# Side-chain swaps in a minibinder against PCu(A)C

Target, the copper chaperone PCu(A)C from Sphingomonadaceae: MGVAAMALASCSPPKELSVDGAWVRLGAVTGRPAAAYFTVHGGPTPATLISATTDVAIRSEMHETMDKGGMSTMTPLAKVEIPANTDVAFAPGGRHVMLFDMNSGIKPADRVTLTFAFADGTRIINNATVVAAGTPVGK

Starting binder, 63 residues in three helices: SEAEIERYQREMLARVEELAEQGKYKEALKFLEEEYKKQPDDYKKYIDLAFVFLQDLQMVMQQ

The predicted pose of the binder on its target:
Amino acid sequence: MGVAAMALASCSPPKELSVDGAWVRLGAVTGRPAAAYFTVHGGPTPATLISATTDVAIRSEMHETMDKGGMSTMTPLAKVEIPANTDVAFAPGGRHVMLFDMNSGIKPADRVTLTFAFADGTRIINNATVVAAGTPVGK
Amino acid sequence: SEAEIERYQREMLARVEELAEQGKYKEALKFLEEEYKKQPDDYKKYIDLAFVFLQDLQMVMQQ
């Protein structure tokens, strides 16, 4: 008889911290790093992304491309703040995760697992689609 | 010599960007491959960053 309580759940709950749209672009030259891209959707409270890793690469690092005074720089990001209710994108030309020494058996159209670790100990796991180097954005 | 590495990164990204703006993506890749073979190990991560930078430029500029 507890069915009536479920009607109250029809109110939209606050968005939960989540990640989607994950994909990995292979390096243009064999042995050079791949790059991971994705969007983090902030939940009801602020979060701090500490890392994005995968078991098919030796290590990963977060970086951001900046244009300062007409010169591009790539700055390491030890962490990325995720404000409450805010989307934070990792996209070509902006933030990315470098994936070093990715397993050479990974091919376009394969799926790989990305693990996103947050400062409070939260871990989110997504499958990312692998794309070839030179793939146009949105493919 | 952290200052030397930082200058190297800036010069490398500028060179790669110049070639990409001219549509010379294959030449930029070849330049980076030659740099990777030539440079000491502690410079190689910055060359890897330049590979990612070039590939991002190619994706963005071809839209």
């Amino acid at each position: 008889m507890g069915v009536a309580a479920m009607a109250l759940a029809s109110c939209s709950p606050p968005k939960e911290l989540s990640v989607d749209g994950a994909w990995v672009r292979l390096g243009a030259v064999t042995g050079r790093p791949a790059a991971a891209y994705f969007t983090v959707h902030g939940g009801p409270t602020p979060a701090t992304l500490i890392s994005a890793t995968t078991d098919v690469a030796i290590r990963s690092e977060m970086h951001e491309t900046m244009d300062k005074g007409g010169m591009s720089t790539m700055t390491p990001l030890a962490k990325v703040e995720i404000p409450a209710n805010t989307d934070v994108a990792f996209a070509p030309g902006g933030r990315h995760v470098m994936l070093f020494d990715m397993n050479s058996g990974i091919k376009p159209a394969d799926r790989v697992t990305l693990t996103f670790a947050f400062a409070d100990g939260t871990r989110i796991i997504n499958n990312a689609t692998v794309v070839a180097a030179g793939t146009p954005v949105g493919k | 010599s952290e200052a030397e590495i930082e200058r190297y990164q800036r010069e490398m990204l500028a060179r790669v960007e110049e070639l990409a703006e001219q549509g010379k993506y294959k030449e930029a890749l070849k330049f980076l491959e030659e740099e990777y073979k030539k440079q000491p190990d502690d410079y190689k991560k910055y060359i890897d960053l330049a590979f990612v930078f070039l590939q991002d430029l190619q994706m963005v500029m071809q839209q």

Binder helix 3 lies across target strands carrying W23, R25, Y37, H96 and M98, and reaches the loop at P92. Helix 1 meets the target strand at S72 to M74, while helix 2 faces the target loop holding V29 and R32.

All structures and binding outcomes here are computed, not measured. Each step starts from the working design, the best one so far.

## Step 1: V60→L

Binder V60, late in helix 3, rests against target P92. The V60→L variant is predicted to bind more strongly than the starting binder and becomes the working design. Leucine meets the same proline and may cover its nonpolar ring better. Elsewhere, binder E17 loses its hydrogen bond to target S72.

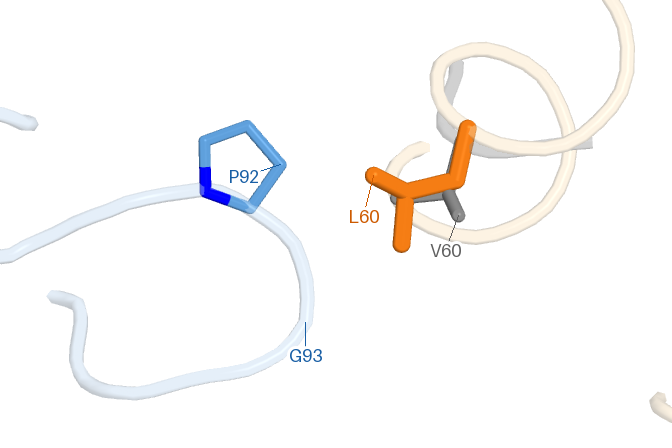
V60→L beside target P92 and G93, with the old side chain gray, the new one orange and target residues blue. Throughout, dashed lines are the polar contacts of just the one model drawn; some don't hold up in repeat predictions, and the text doesn't count them.

## Step 2: Y36→S

In helix 2, binder Y36 lies against target R32 and hydrogen-bonds to it. Computationally, the serine variant binds less well than the working design, so tyrosine stays. Serine keeps the hydrogen bond but loses the packing, which suggests that the ring's broad contact with arginine matters.

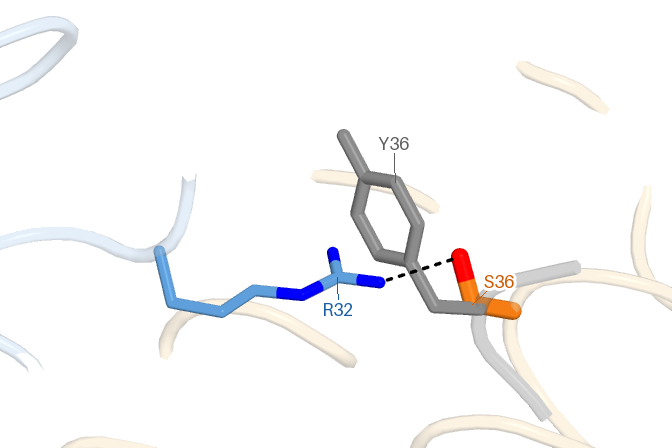
Y36→S beside target R32.

## Step 3: K45→E, D48→P and F53→Y

In helix 3, binder K45 and D48 form salt bridges with target E61 and R32 respectively, and F53 contacts target T65, S72 and M74. Note on these swaps: predicted binding drops sharply, and none is kept. No reliable bound arrangement emerges. Charge reversal near target E61 and a helix-breaking proline are plausible causes, but their effects cannot be separated.

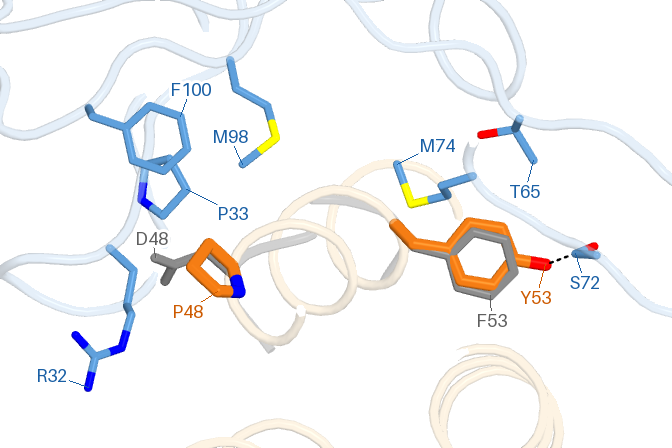
F53→Y and D48→P, with target R32, P33, T65, S72 and M74.

## Step 4: Y36→D and F53→R

Binder Y36 leans on target R32, and binder F53 covers target T65, S72 and M74. This variant is expected to bind more weakly than the working design and is set aside. Aspartate forms a salt bridge with R32, while the new arginine retains only T65. The added charge pair apparently cannot make up for two missing rings.

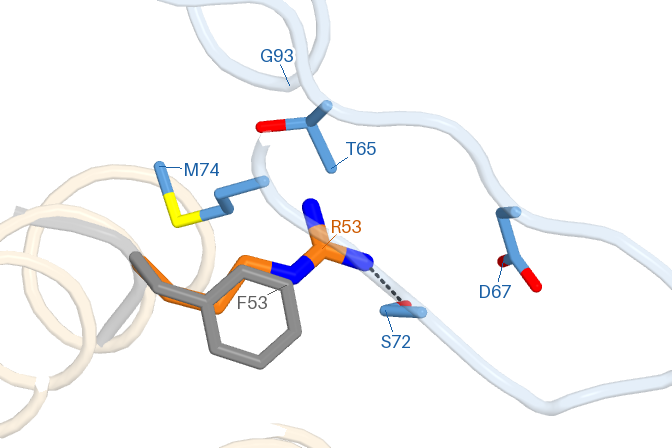
F53→R near target T65, S72 and M74.

## Step 5: D56→E and L60→F

In helix 3, binder D56 forms a salt bridge with target R25 and hydrogen bonds with target Y37 and the G93 backbone. Binder L60 touches target P92. In the model, the double variant binds far less well than the working design and is dropped.

Glutamate keeps the hydrogen bonds but loses the salt bridge, and phenylalanine spreads onto G93. Binder V52 and Q55 each lose a hydrogen bond. Two larger side chains may crowd this corner.

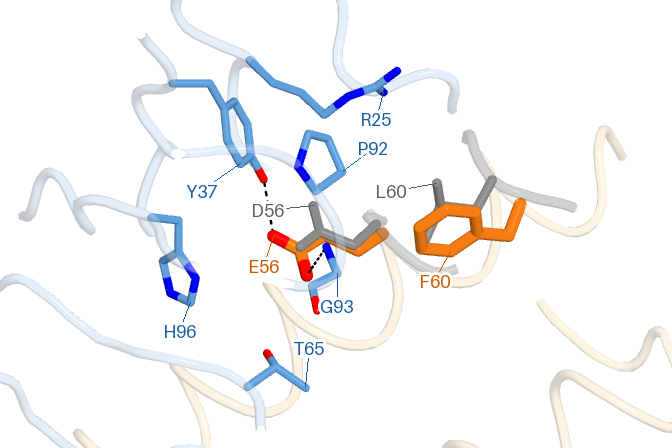
D56→E and L60→F, with target R25, Y37, P92 and G93.

## Step 6: E17→K and M59→H

Binder E17 in helix 1 only grazes target S72, while M59 in helix 3 contacts target W23, R25, T135 and V137. Note on this pair: predicted binding goes up, and both swaps join the working design. Lysine forms a salt bridge with target D67, and histidine sits against target W23 and P92. Complementary charge, ring packing or both could explain the gain.

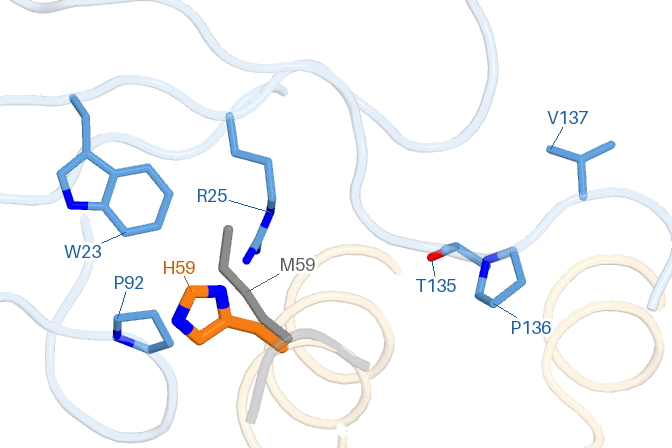
M59→H among target W23, R25 and P92.

## Step 7: L49→Q and D56→E

Binder L49, in helix 3, nestles against target H63, M74 and M98, and binder D56 pairs with target R25. The variant is predicted to bind on par with the working design, which stays unchanged. Glutamine hydrogen-bonds to H63, and glutamate trades the R25 salt bridge for a hydrogen bond to target H96. Binder H59 also bonds to R25, so new polar contacts may offset the loss.

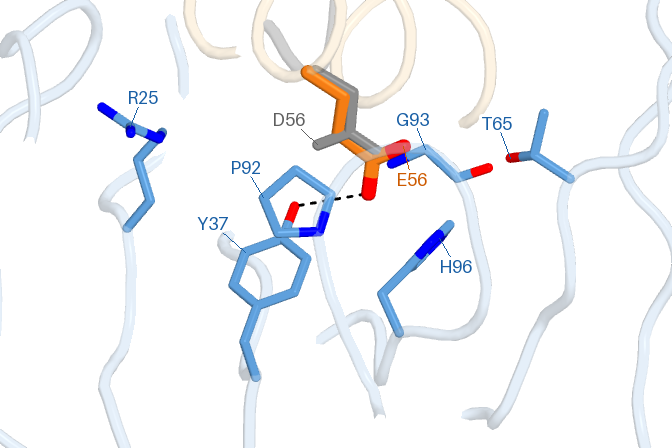
D56→E among target R25, Y37, G93 and H96.

## Step 8: L13→S, D48→M and Q58→V

Binder L13 in helix 1 covers target S72 to M74. In helix 3, D48 pairs with target R32, and Q58 hydrogen-bonds to the target T135 backbone. Computationally, the triple variant binds less well than the working design and is not kept.

Serine reaches only S72, methionine touches R32 without a charge to match it, and valine loses the T135 bond. Any of these could contribute, even though binder E33 takes over the pairing with R32.

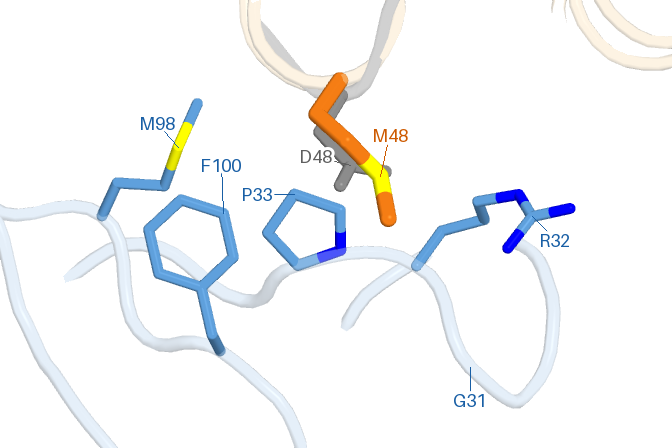
D48→M beside target R32, P33 and F100.

## Step 9: Y25→K, L29→Q and Y36→K

Along binder helix 2, Y25 touches target P136, L29 skims target A28 and V29, and Y36 holds target R32. Note on these swaps: modelled binding goes down, and all are discarded. Binder K25 and Q29 find no lasting partner, and K36 only brushes target G31. Binder D48 also loses its salt bridge, perhaps because the nearby lysine repels R32.

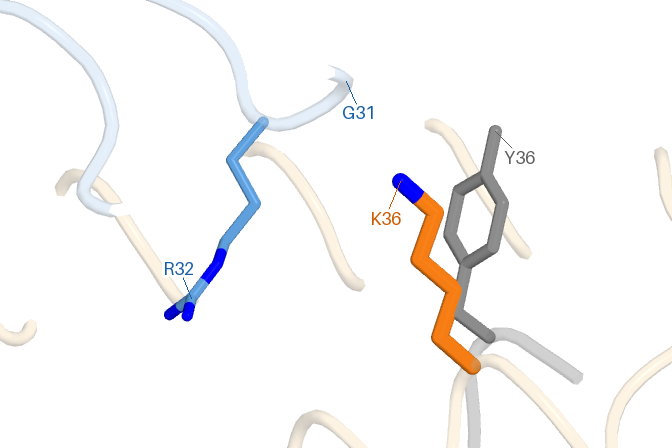
Y36→K near target G31 and R32.

## Step 10: K17→P

Binder K17 pairs with target D67. The K17→P variant is expected to bind more weakly than the working design, so lysine remains. Proline makes no stable contact with the target. The missing salt bridge is a likely cause, though proline may also distort helix 1.

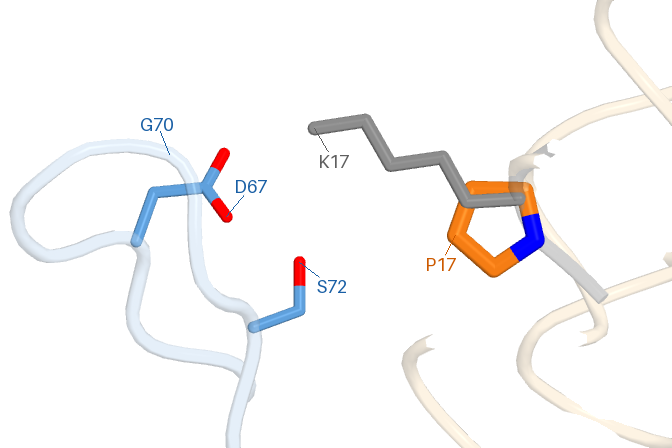
K17→P near target D67, G70 and S72.

## Step 11: E27→Y and F53→H

Binder E27 in helix 2 has no regular target partner, whereas binder F53 meets target T65, S72 and M74. In the model, this variant binds comparably to the working design and is not adopted. Position 27 stays out of contact, and histidine retains only M74. A smaller ring may suffice, although the contacts do not explain why the losses cost so little.

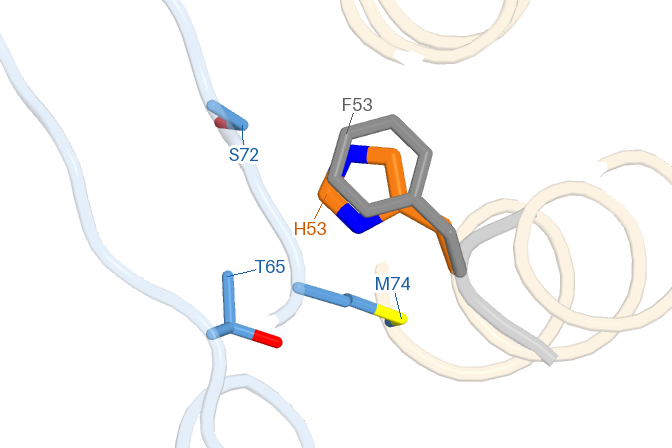
F53→H with target T65, S72 and M74.

## Step 12: V52→T and D56→E

Binder V52, midway along helix 3, sits on target H96 and M98, and binder D56 pairs with target R25. Note on this pair: predicted binding falls, and neither swap is kept. Threonine preserves valine's contacts, while glutamate again exchanges R25 for H96. Since D56→E is tolerated in step 7, burying threonine's hydroxyl is a plausible cost, though it is not tested alone.

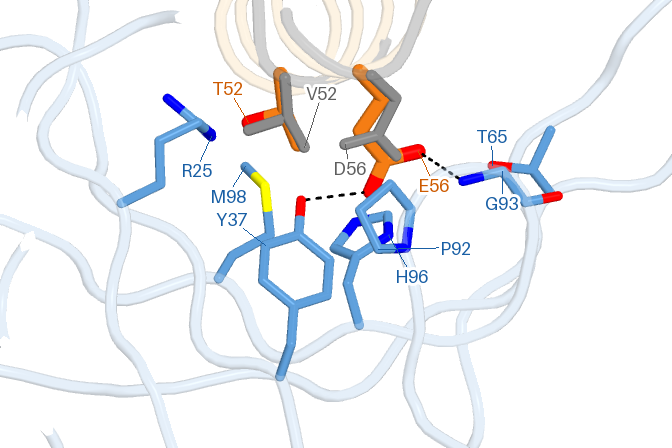
D56→E and V52→T, with target R25, Y37, H96 and M98.

## Step 13: E27→T and Q55→M

Binder E27 is off the interface. Binder Q55, in helix 3, lies against target R25 and A28 and hydrogen-bonds to the target L26 backbone. The variant is predicted to bind about as well as the working design, which is retained. Threonine finds no partner. Methionine loses the L26 bond but keeps the packing, and its backbone bonds to R25, which may compensate.

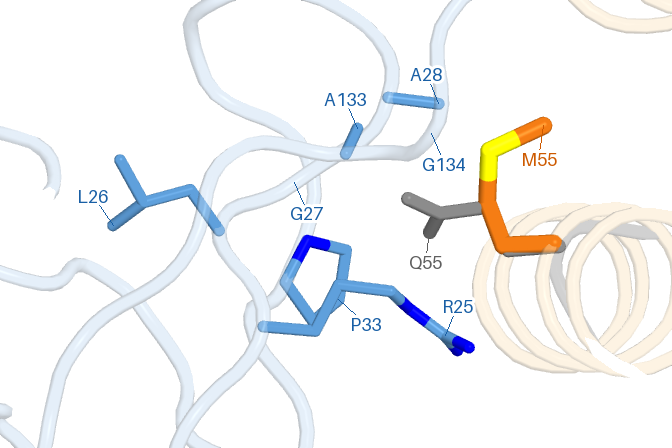
Q55→M beside target R25, L26 and A28.

## Step 14: D48→N and L60→K

Binder D48 pairs with target R32 and touches target P33 and F100, while binder L60 now only skims target P92 and G93. Computationally, the variant binds less well than the working design and is dropped. Asparagine keeps just P33, and lysine lies against P92. Binder E33 picks up R32, but binder Y36 loses its hydrogen bond there, suggesting that aspartate helps position the arginine.

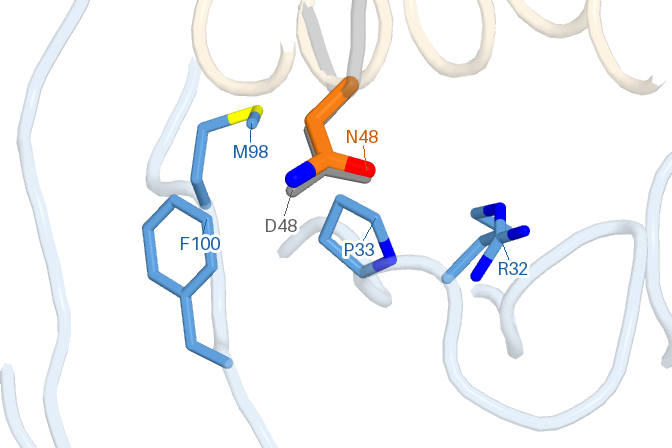
D48→N near target R32, P33 and F100.

## Step 15: Y36→E and Q55→E

Binder Y36 holds target R32, and binder Q55 engages target R25, L26 and A28. Note on the two glutamates: computed binding goes down, and neither carries forward. Binder E36 forms a salt bridge with R32 without packing against it, and E55 leaves its old partners for the target G134 backbone. Lost packing probably outweighs the new charge pair.

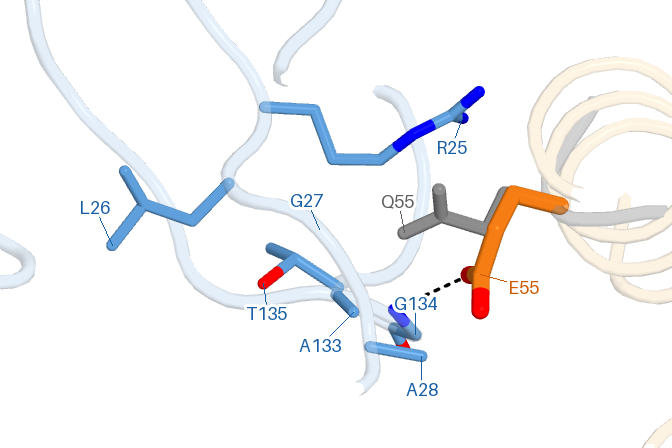
Q55→E with target R25, L26, A28 and G134.

## Step 16: Y25→F, D56→Y and Q58→I

Binder Y25 touches target P136, D56 bonds to target R25, Y37 and G93, and Q58 contacts target G134 and T135. This variant is expected to bind much more weakly than the working design and is discarded.

Phenylalanine keeps P136, and isoleucine keeps only G134. Tyrosine loses all of aspartate's polar contacts, and binder H59 parts from target W23. A bulky ring disrupting the network at position 56 seems the likeliest cause.

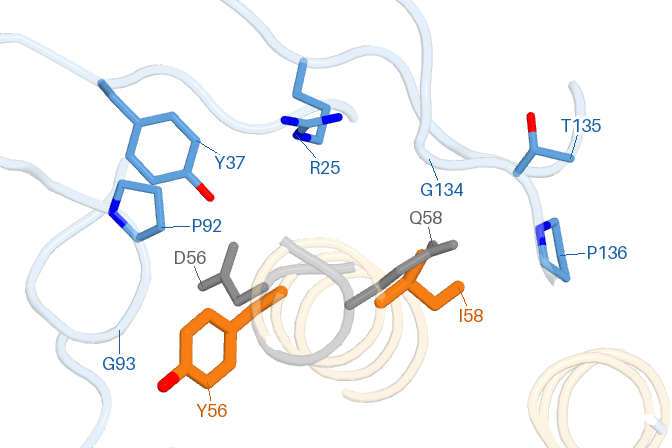
D56→Y and Q58→I, with target R25, Y37, G93, G134 and T135.

## Step 17: K17→P and F51→L

Binder K17 pairs with target D67, and F51 in helix 3 flanks target R32. In the model, the variant binds less well than the working design and is not kept. Proline loses the salt bridge, while leucine still touches R32. K17→P already lowers predicted binding alone, so leucine's effect is unclear.

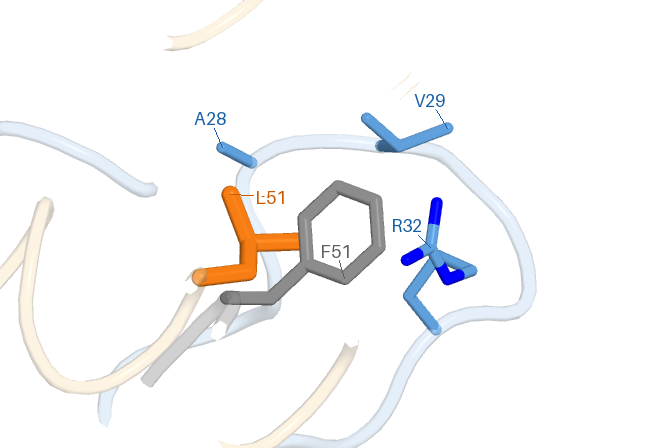
F51→L near target A28, V29 and R32.

## Step 18: K26→Y and L49→Q

Binder K26 in helix 2 grazes target K139, and binder L49 contacts target H63, M74 and M98. Note on this pair: predicted binding stays put, as does the working design. Tyrosine only brushes target T135, P136 and G138, while glutamine keeps leucine's partners. Together with step 7, this suggests that position 49 accepts a polar side chain of similar size.

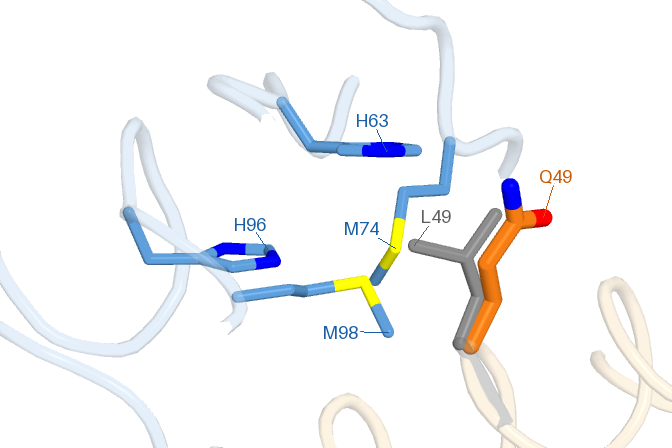
L49→Q among target H63, M74 and M98.

## Step 19: Q9→H, L13→F and L49→M

In helix 1, binder Q9 hydrogen-bonds to the target M74 backbone, and L13 covers target S72 to M74. Binder L49 meets target H63, M74 and M98. The variant is predicted to bind more strongly than the working design, and all three swaps are kept.

Histidine preserves the hydrogen bond and adds packing against target T73 and M74. Phenylalanine covers the same stretch as before, methionine retains H63 and M74, and binder K17 gains a bond to the target G70 backbone. A closer fit along this strand may explain the gain, but no single swap can be credited.

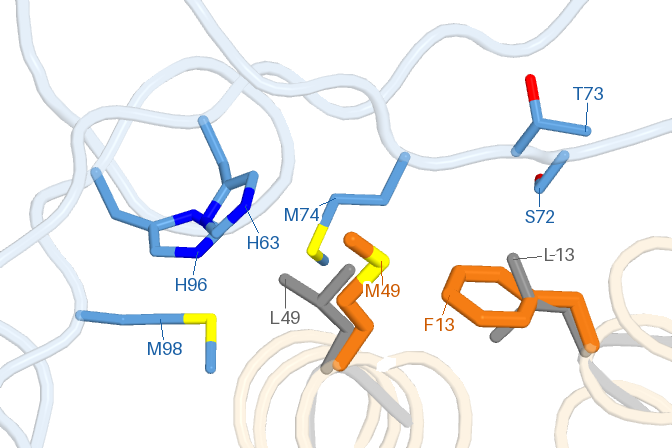
L49→M and L13→F, with target H63, S72, T73 and M74.

## The final design

The best design overall carries Q9→H, L13→F, E17→K, L49→M, M59→H and V60→L. It is predicted to bind far better than the starting binder, with a confidently modelled interface.

Final sequence: SEAEIERYHREMFARVKELAEQGKYKEALKFLEEEYKKQPDDYKKYIDMAFVFLQDLQHLMQQ

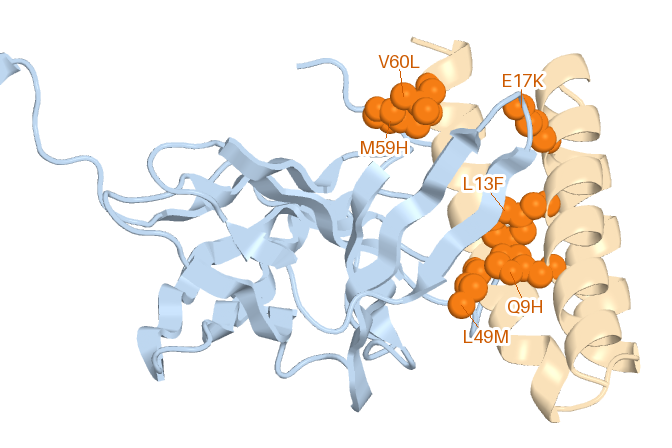
The final complex, with the target pale blue, the binder pale orange and side chains that differ from the start as orange spheres.

## What this target wants

The predictions favor an interface built on binder helix 3, with D48 facing target R32 and D56 linking target R25, Y37 and G93. Glutamate at 56 is tolerated in only one combination. Between these acids, the favored binder has nonpolar V52 against target H96 and M98, a medium-sized side chain at 49, a ring at 53, and glutamine or methionine at 55. Binder H59 and L60 cover target P92, with leucine preferred to valine at 60.

On helix 2, the predictions favor Y36, which offers target R32 both a ring and a hydrogen bond. On helix 1, they favor H9 and F13 along the target strand around T73, and a positive K17 opposite target D67, although each arrives alongside other swaps.

They argue against proline in the contacting helices, replacing Y36 with a small or charged residue, and removing the acid at 48 or 56. Apart from Y36→S and K17→P, those warnings rest on combined swaps.